# Redesigning a nanobody against 8-oxo-dGTP diphosphatase

The target is a bacterial 8-oxo-dGTP diphosphatase.

Target sequence: MIYKKIPKDFSPKFQVVSCYLEYQGTLLFLHRPEHKSQGGKWGMPAGKVEAGETTEEALVREIKEEAGVEINKNKLHYLDKIAVRHSEYDFIYHMYKIELNEIPKIKINPAEHQDYKWATPQDALSLDLVTDLDECIKMYH

Starting nanobody, numbered sequentially along its chain: QVQLQESGGGLVQAGGSLRLSCAASGSTISGSLAGWYRQAPGKQREFVAISFLGFIMYAGSVKGRFTISRDNAKNTVYLQMNSLEPEDTAVYYCNVVDELGEYWGQGTQVTVSA

Folding the sequences together gives this model.
């Protein structure tokens, strides 16, 4: 069962984080390689929180690994969270954004992604996005 | 209420590929958690893959070989299974979670021969 308001005493087995990197009204999208999960689709930096990390620390790590960008975690803006209750596990999905003052130099790891693109929220809806990212963009942008 | 029907299972040789489909009816799966699970004879059901709001996670034993995907317009969840091994032999179950509940398919048999 999915909850937009986290139930009291909710004890997640793991946590997921995602982040919109924003520069002058555009968002960063990463192009997945054709042979990987949701191959050829566009996504944003996201991943699982590892043991001993905060959600912000996980985002710093994921953004550096996927886009080669170092961000200041103190400038992260929390957007929302969704709780998922499942018979096998419970988890929380956290959503953030960060507004960048300068366009960063993107350094793609070609083993993980094949390209990147800055697009406005409106133009991004024309990309072949990973499943349900279009709904997330509409919700927060 | 969501109803799930798996298809695409069968017998395949090691190193081969199969594509499983899970057709959903009764409600849209858009914005839902979708997943695949499997149960081998004499074992507990185990996690294979999930997809939720652009987040995807795989069991370590299938990462790099299996791909979960979904087509919300067709209300369908897929599992592409490549480089199949005898250890992948199991009944595969489709799973959906939404704001109203958790739903399971009846399963489809996948058998990988040496």
């Amino acid at each position: 069962m999915i909850y937009k308001k986290i139930p009291k005493d909710f004890s997640p087995k793991f946590q997921v984080v995602s982040c919109y990197l924003e520069y002058q009204g555009t968002l960063l999208f990463l192009h997945r390689p054709e042979h990987k999960s949701q191959g050829g689709k566009w996504g944003m930096p996201a991943g699982k929180v590892e043991a001993g990390e905060t959600t912000e620390e996980a985002l710093v790590r994921e953004i550096k690994e996927e886009a080669g960008v170092e961000i200041n975690k103190n400038k992260l803006h929390y957007l929302d969270k969704i709780a998922v209750r499942h018979s096998e596990y419970d988890f929380i999905y956290h959503m953030y954004k960060i507004e960048l003052n300068e366009i960063p130099k993107i350094k793609i790891n070609p083993a993980e992604h094949q390209d990147y693109k800055w697009a406005t929220p409106q133009d991004a809806l024309s990309l072949d996005l990973v499943t349900d990212l279009d709904e997330c963009i509409k919700m927060y942008h | 209420q969501v109803q799930l029907q798996e298809s695409g299972g069968g017998l395949v040789q090691a190193g081969g590929s199969l594509r499983l489909s899970c057709a959903a009816s009764g409600s849209t799966i858009s914005g839902s958690l979708a997943g695949w699970y499997r149960q081998a004879p004499g074992k507990q059901r185990e996690f294979v893959a999930i997809s939720f709001l652009g987040f995807i996670m795989y069991a370590g034993s299938v990462k790099g070989r299996f791909t979960i995907s979904r087509d919300n317009a067709k209300n369908t969840v897929y599992l592409q299974m490549n480089s199949l091994e005898p250890e992948d032999t199991a009944v595969y179950y489709c799973n959906v979670v939404d704001e109203l509940g958790e739903y399971w398919g009846q399963g489809t048999q996948v058998t990988v021969s040496a």

Nothing here is measured: every structure and every effect on binding is a computed prediction.

## I50T/N95T

Problem: The binder's Ile50, in CDR2, only grazes the target's Phe14, Tyr89 and Phe91. Asn95, in CDR3, rests against the target's His86 and hydrogen-bonds to it. What does I50T/N95T do to predicted affinity?

Solution: It lowers it sharply, and the mutant has no reliable pose. Threonine may be too short to reach His86, or too polar beside the aromatic rings. The starting nanobody remains the working design.

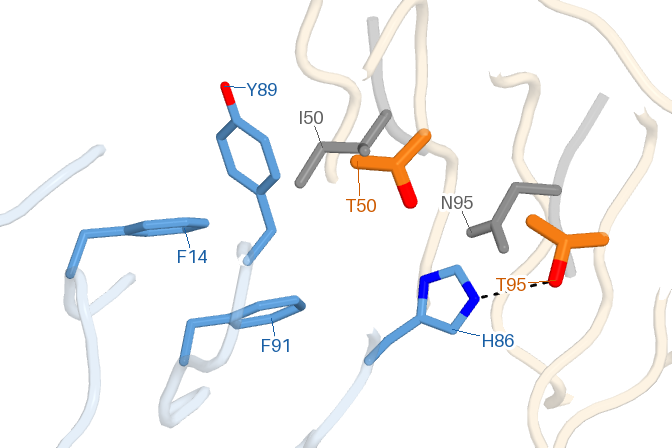
I50T/N95T near the target's Phe14, His86, Tyr89 and Phe91, with old side chains gray, new ones orange and target residues blue. Throughout, dashed lines are the polar contacts of just the one model drawn; the text goes by what most predictions agree on, which may be fewer bonds.

## F52I/G101Y

Problem: Phe52, in the binder's CDR2, nestles among the target's Ile2, Ile82, Val84, Phe91 and Tyr93. Gly101, in CDR3, brushes the target's Met1. What happens to binding in the F52I/G101Y mutant?

Solution: It likely falls a long way, with no convincing complex. Isoleucine probably cannot fill this greasy patch as a flat ring does, though tyrosine could also strain CDR3.

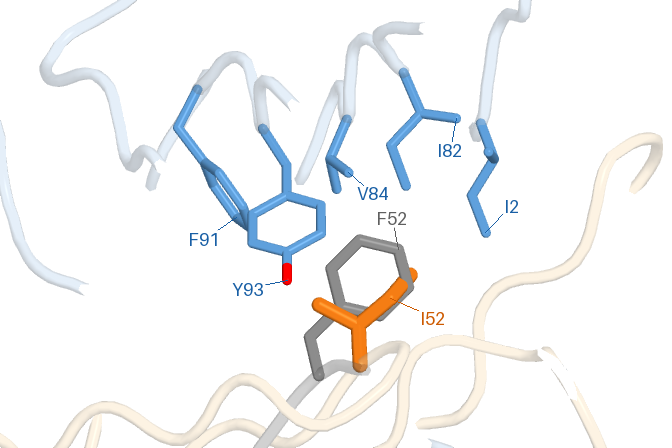
F52I among the target's Ile2, Ile82, Val84, Phe91 and Tyr93.

## Y58D

Problem: The binder's Tyr58, in CDR2, lies against the target's loop residue Ser37 and hydrogen-bonds to it. Is Y58D predicted to be better, worse or a tie?

Solution: Better, and it becomes the working design. Asp58 keeps the hydrogen bond without the ring's packing. The binder's Ser51 and Ile68 backbone gain bonds to the target's Gln38 and Ser37, respectively, and Ile50 meets the target's Phe91, although Glu102 loses its bond to the target's His86. A smaller side chain may let the binder settle closer to the loop.

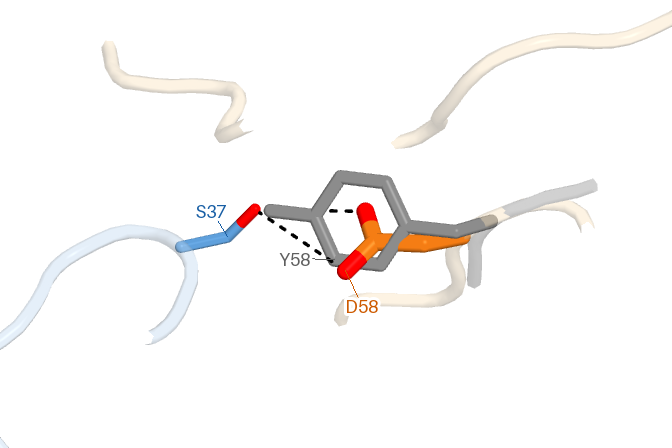
Y58D beside the target's Ser37.

## L53I/M57E

Problem: In the binder's CDR2, Leu53 touches the target's Tyr93 and Cys136, and its backbone bonds to Tyr93. Met57 leans on the target's Phe14. Is predicted binding lower or higher after L53I/M57E?

Solution: Higher, so both replacements join the working design. Ile53 keeps the packing, while the backbone bond passes to Gly54, which releases the target's Thr131. Glu57 forms a salt bridge with the target's Lys48, and the binder's Phe55 takes over at Phe14. The new charge pair plausibly helps, but neither replacement is tested alone.

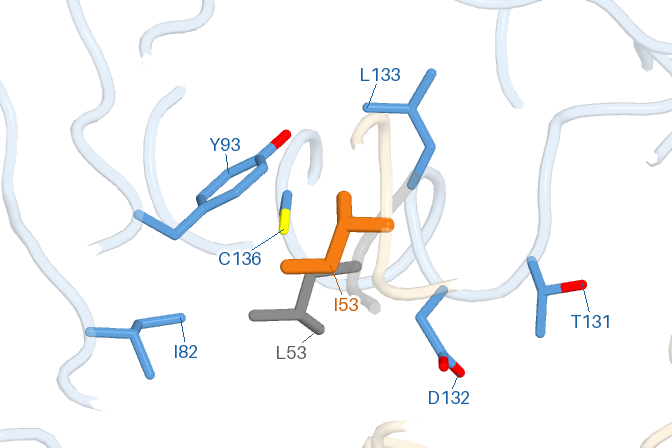
L53I near the target's Tyr93, Asp132, Leu133 and Cys136.

## E99Q/L100F

Problem: In the binder's CDR3, Glu99 contacts the target's Ile2 and forms a salt bridge with its Lys4. Leu100 skims the target's Met1. Is E99Q/L100F expected to enhance or reduce affinity?

Solution: Neither, and the working design stays. Gln99 loses the salt bridge and only brushes Met1 and Ile2, while Phe100 remains marginal. The bridge may be worth little, as is common for charge pairs exposed to water.

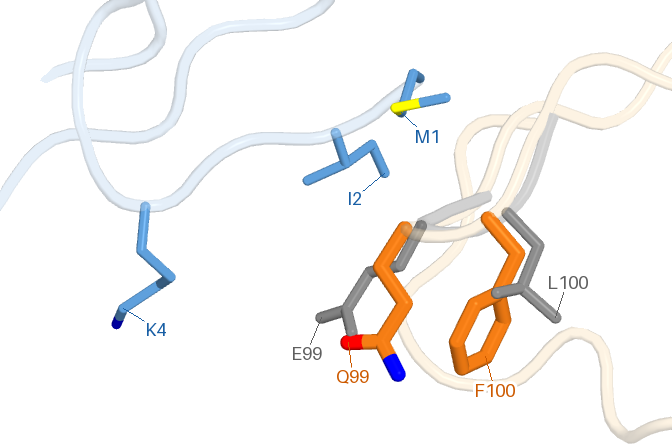
E99Q/L100F near the target's Met1, Ile2 and Lys4.

## E99S/E102D

Problem: The binder's Glu99 again starts against the target's Ile2 and Lys4. Glu102, also in CDR3, packs and hydrogen-bonds at the target's His86 and Ser87. What does E99S/E102D do to predicted affinity?

Solution: It lowers it greatly. Ser99 drops the salt bridge, and Asp102 bonds to Ser87 but loses the packing and all hold on His86. Since the bridge seemed dispensable in E99Q/L100F, the shorter reach at 102 is a reasonable, unproven suspect.

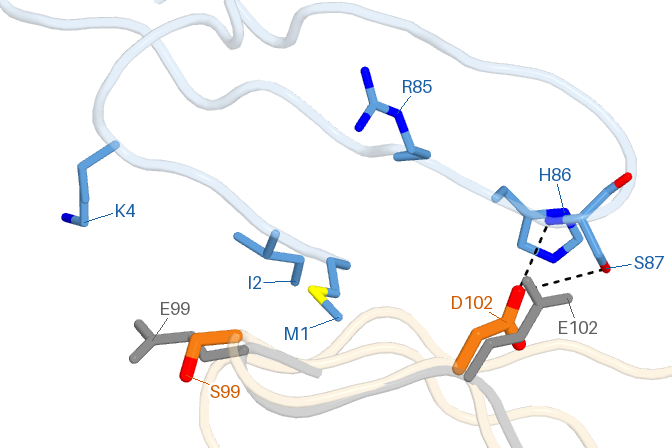
E99S/E102D with the target's Ile2, Lys4, His86 and Ser87.

## S32W/S51T

Problem: Ser32, in the binder's CDR1, hardly meets the target's Ile2 and Asp132. Ser51, in CDR2, hydrogen-bonds to the target's Gln38. What happens to binding in the S32W/S51T mutant?

Solution: It likely drops steeply. Trp32 gains no real contact, and Thr51 loses the Gln38 bond. The binder's Phe55 and Ile56 also slip off the target's Phe91 and Arg32. Either added bulk could be nudging CDR2 out of place.

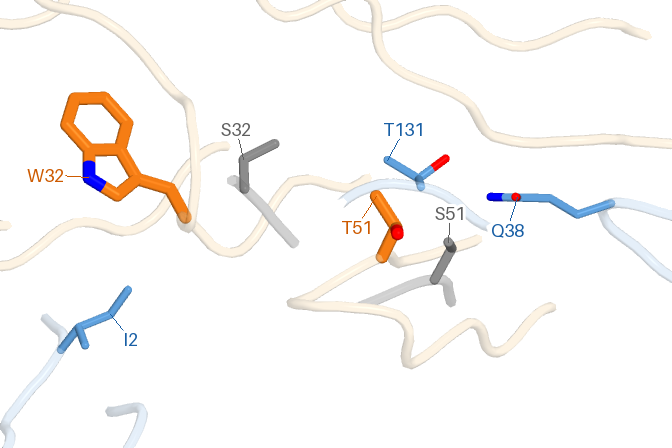
S32W/S51T near the target's Ile2, Gln38 and Thr131.

## L100D

Problem: The binder's Leu100, in CDR3, makes only glancing contact with the target's Met1. Is L100D predicted to be better, worse or a tie?

Solution: A tie, so Leu100 stays. Asp100 is just as detached. With both phenylalanine and aspartate tolerated, this position probably faces mostly solvent.

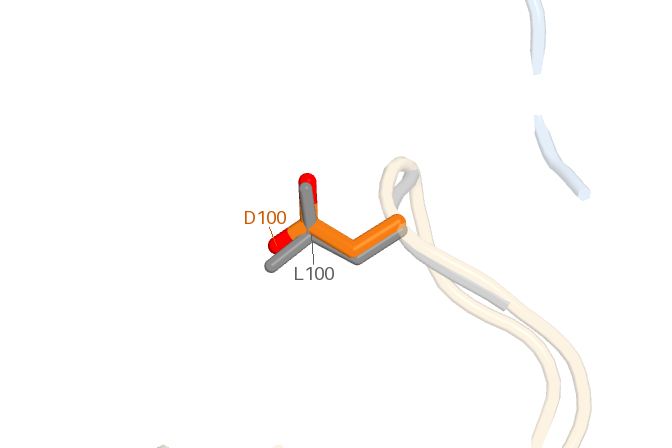
L100D, with no target residue close enough to be drawn.

## G31Q/L100F

Problem: The backbone of Gly31, in the binder's CDR1, hydrogen-bonds to the target's Asp132, while Leu100 skims the target's Met1. Is predicted binding lower or higher after G31Q/L100F?

Solution: Lower. Gln31 keeps the backbone bond and Phe100 adds little. The binder's Leu33 gains the target's Val84, but Glu99 lets go of the target's Ile2 and Lys4. Position 100 has been forgiving, so suspicion falls on losing glycine's flexibility, though the contacts give no clear explanation.

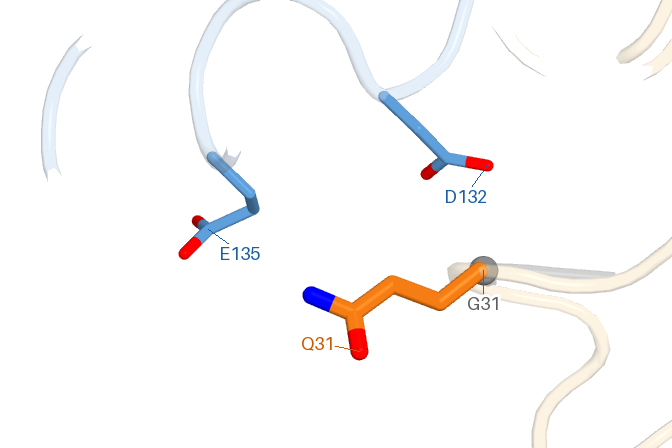
G31Q beside the target's Asp132 and Glu135.

## S30D

Problem: Ser30, in the binder's CDR1, sits at the fringe of the target's Asp132. Is S30D expected to enhance or reduce affinity?

Solution: It is expected to reduce it. Asp30 puts a negative charge close to Asp132, and repulsion is the likely cost. The binder's Ile50 also loses contact with the target's Tyr89.

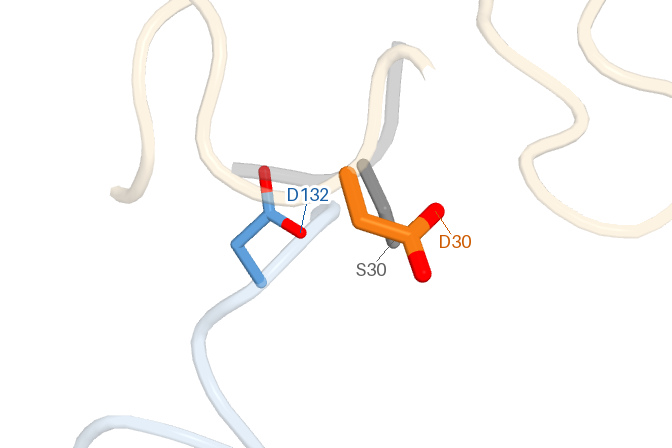
S30D next to the target's Asp132.

## D98S/G101I

Problem: In the binder's CDR3, Asp98 pairs backbone to backbone with the target's Ile2, and Gly101 brushes the target's Met1. What does D98S/G101I do to predicted affinity?

Solution: It lowers it drastically, leaving no dependable pose. Serine could in principle make the same backbone bond, so loop shape may be at fault. Both mutants that replace Gly101 lose their pose, but each carries another change.

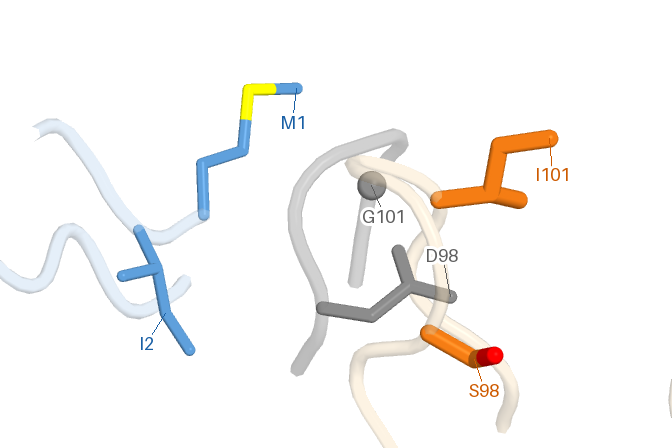
D98S/G101I near the target's Met1 and Ile2.

## E57D/N95S

Problem: The binder's Glu57, in CDR2, forms a salt bridge with the target's Lys48, and Asn95, in CDR3, bonds to the target's His86. What happens to binding in the E57D/N95S mutant?

Solution: It likely goes far down. Asp57 abandons Lys48 for a hydrogen bond to the target's Tyr89, and Ser95 holds nothing steadily. The binder's Tyr37, Ser51 and Gly54 lose hydrogen bonds too. Both new side chains are probably too short for the original partners.

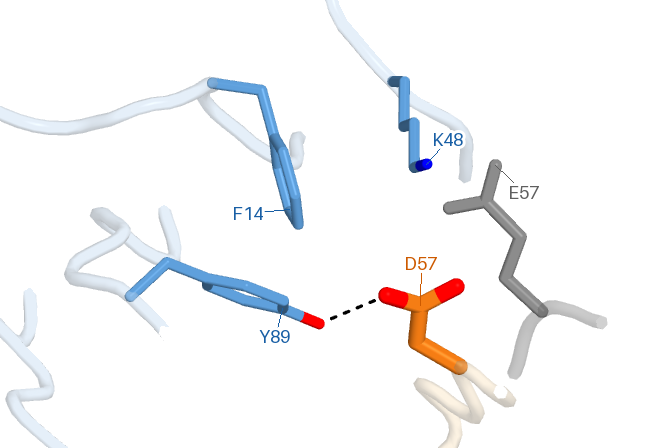
E57D with the target's Phe14, Lys48 and Tyr89.

## F52Y/I53Y

Problem: In the binder's CDR2, Phe52 occupies the target's hydrophobic patch around Ile82, Val84 and Phe91, while Ile53 rests on the target's Tyr93 and Cys136. Is F52Y/I53Y predicted to be better, worse or a tie?

Solution: Much worse, with no trustworthy pose. Tyr52 would push a hydroxyl into greasy surroundings, and Tyr53 may be too large for a spot that accepts leucine and isoleucine.

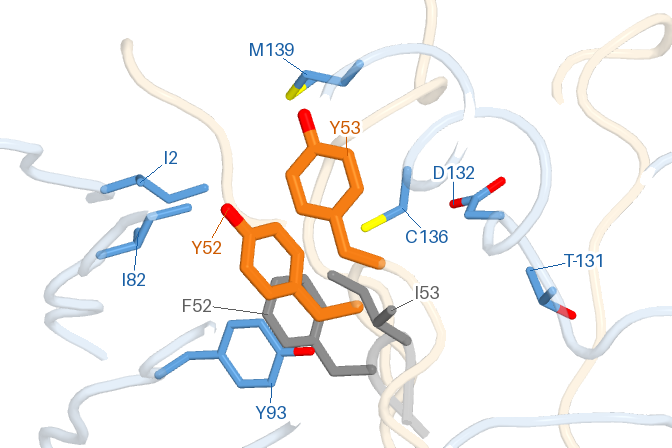
F52Y/I53Y near the target's Ile2, Ile82, Tyr93 and Cys136.

## F52M/I53R

Problem: The binder's Phe52 and Ile53 together cover the target's surface from Ile2 and Val84 across to Tyr93 and Cys136. Is predicted binding lower or higher after F52M/I53R?

Solution: Far lower, and the nanobody docks differently. Met52 lands on the target's Ile6, Phe10 and Pro12, while Arg53 bonds to the Phe10 backbone. A flexible chain and a charge seem poor substitutes at the original nonpolar site.

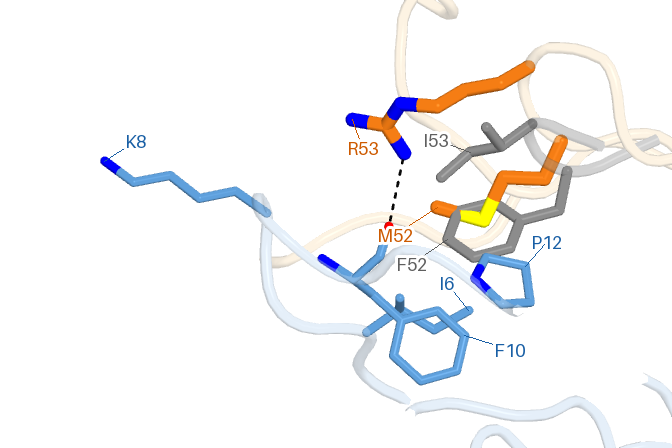
F52M/I53R, with the old binder laid onto the new pose, near the target's Ile6, Lys8, Phe10 and Pro12.

## F52Y/E102N

Problem: The binder's Phe52 sits in the target's hydrophobic patch, and Glu102, in CDR3, holds the target's His86 and Ser87. Is F52Y/E102N expected to enhance or reduce affinity?

Solution: It is expected to reduce it severely, and no credible pose emerges. Tyr52 now appears in two such mutants, which suggests its hydroxyl is unwelcome, though Asn102 may share the blame.

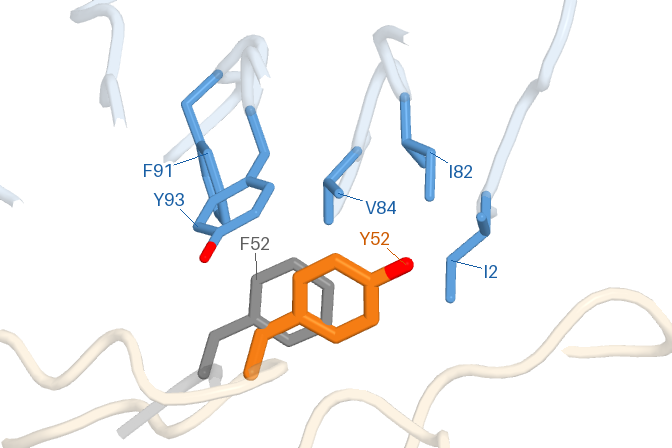
F52Y among the target's Ile2, Ile82, Val84, Phe91 and Tyr93.

## G54L/D98N

Problem: Gly54, in the binder's CDR2, makes a backbone hydrogen bond to the target's Tyr93. Asp98, in CDR3, pairs with the backbone of the target's Ile2. What does G54L/D98N do to predicted affinity?

Solution: It raises it, and both replacements enter the working design. The backbone bonds survive, and Leu54 reaches into a pocket lined by the target's Gly43, Met44, Ala46, Tyr93, Val130 and Leu133. Filling this largely nonpolar space is the likeliest reason, although a contribution from Asn98 cannot be excluded.

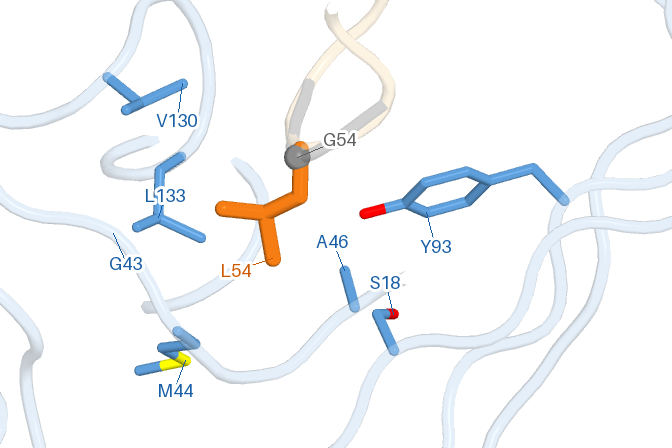
G54L with the target's Gly43, Met44, Ala46, Tyr93, Val130 and Leu133.

## D58H/E102N

Problem: The binder's Asp58, in CDR2, hydrogen-bonds to the target's Ser37. Glu102, in CDR3, lies against the target's His86 and Ser87 and bonds to the latter. What happens to binding in the D58H/E102N mutant?

Solution: It likely goes down, so the working design stands. His58 keeps the Ser37 bond, but Asn102 scarcely reaches Ser87. The binder's framework Arg45 also loses a salt bridge to the target's Glu88. A loosened grip around His86 to Glu88 may explain this, as may the return of a ring at 58.

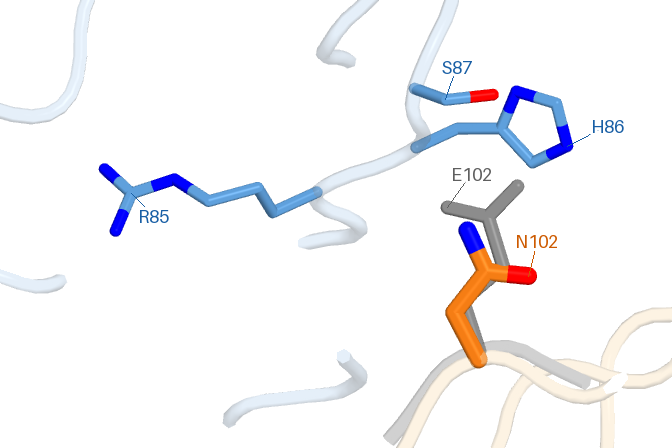
E102N beside the target's Arg85, His86 and Ser87.

## The resulting design

The best design carries L53I/G54L/M57E/Y58D/D98N. It is predicted to bind far better than the starting nanobody, with a confidently modelled interface.

Final sequence: QVQLQESGGGLVQAGGSLRLSCAASGSTISGSLAGWYRQAPGKQREFVAISFILFIEDAGSVKGRFTISRDNAKNTVYLQMNSLEPEDTAVYYCNVVNELGEYWGQGTQVTVSA

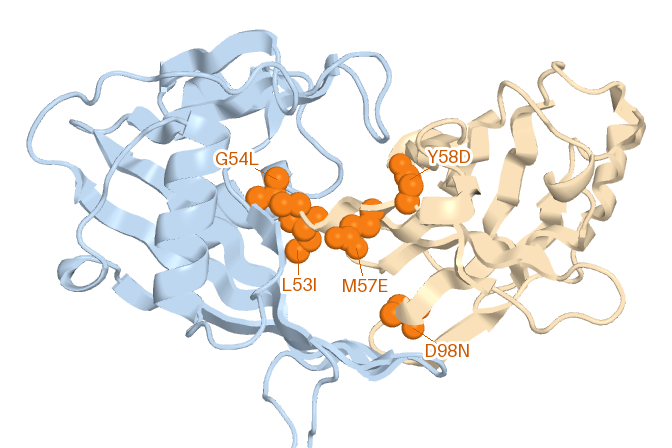
The whole final complex, with the target pale blue, the binder pale orange and the side chains that differ from the start as orange spheres.

## What this target wants

The predictions favor a hydrophobic CDR2 core. That means phenylalanine at binder position 52 against the target's Ile82, Val84, Phe91 and Tyr93, a medium aliphatic residue at 53, and leucine at 54 in the pocket by Met44 and Val130. The binder's Phe55, never varied, extends this core toward the target's Phe14 and Val16.

Around it, they favor polar side chains of the right length. The binder's Ser51 meets the target's Gln38, Glu57 reaches Lys48, a compact Asp58 bonds to Ser37, Asn95 bonds to His86, and Glu102 holds His86 and Ser87. The binder's framework helps, with Tyr37 bonding to the target's His86 and Tyr89, and Arg45 and Arg70 pairing with its Glu88 and Asp132. Binder position 100 looks permissive, and 99 appears to accept glutamine.

The predictions disfavor a negative charge at binder position 30, near the target's Asp132. On evidence from paired replacements, they also argue against replacing Phe52, putting tyrosine or arginine at 53, shortening 57, 95 or 102, and adding bulk at 31, 32, 51 or 101.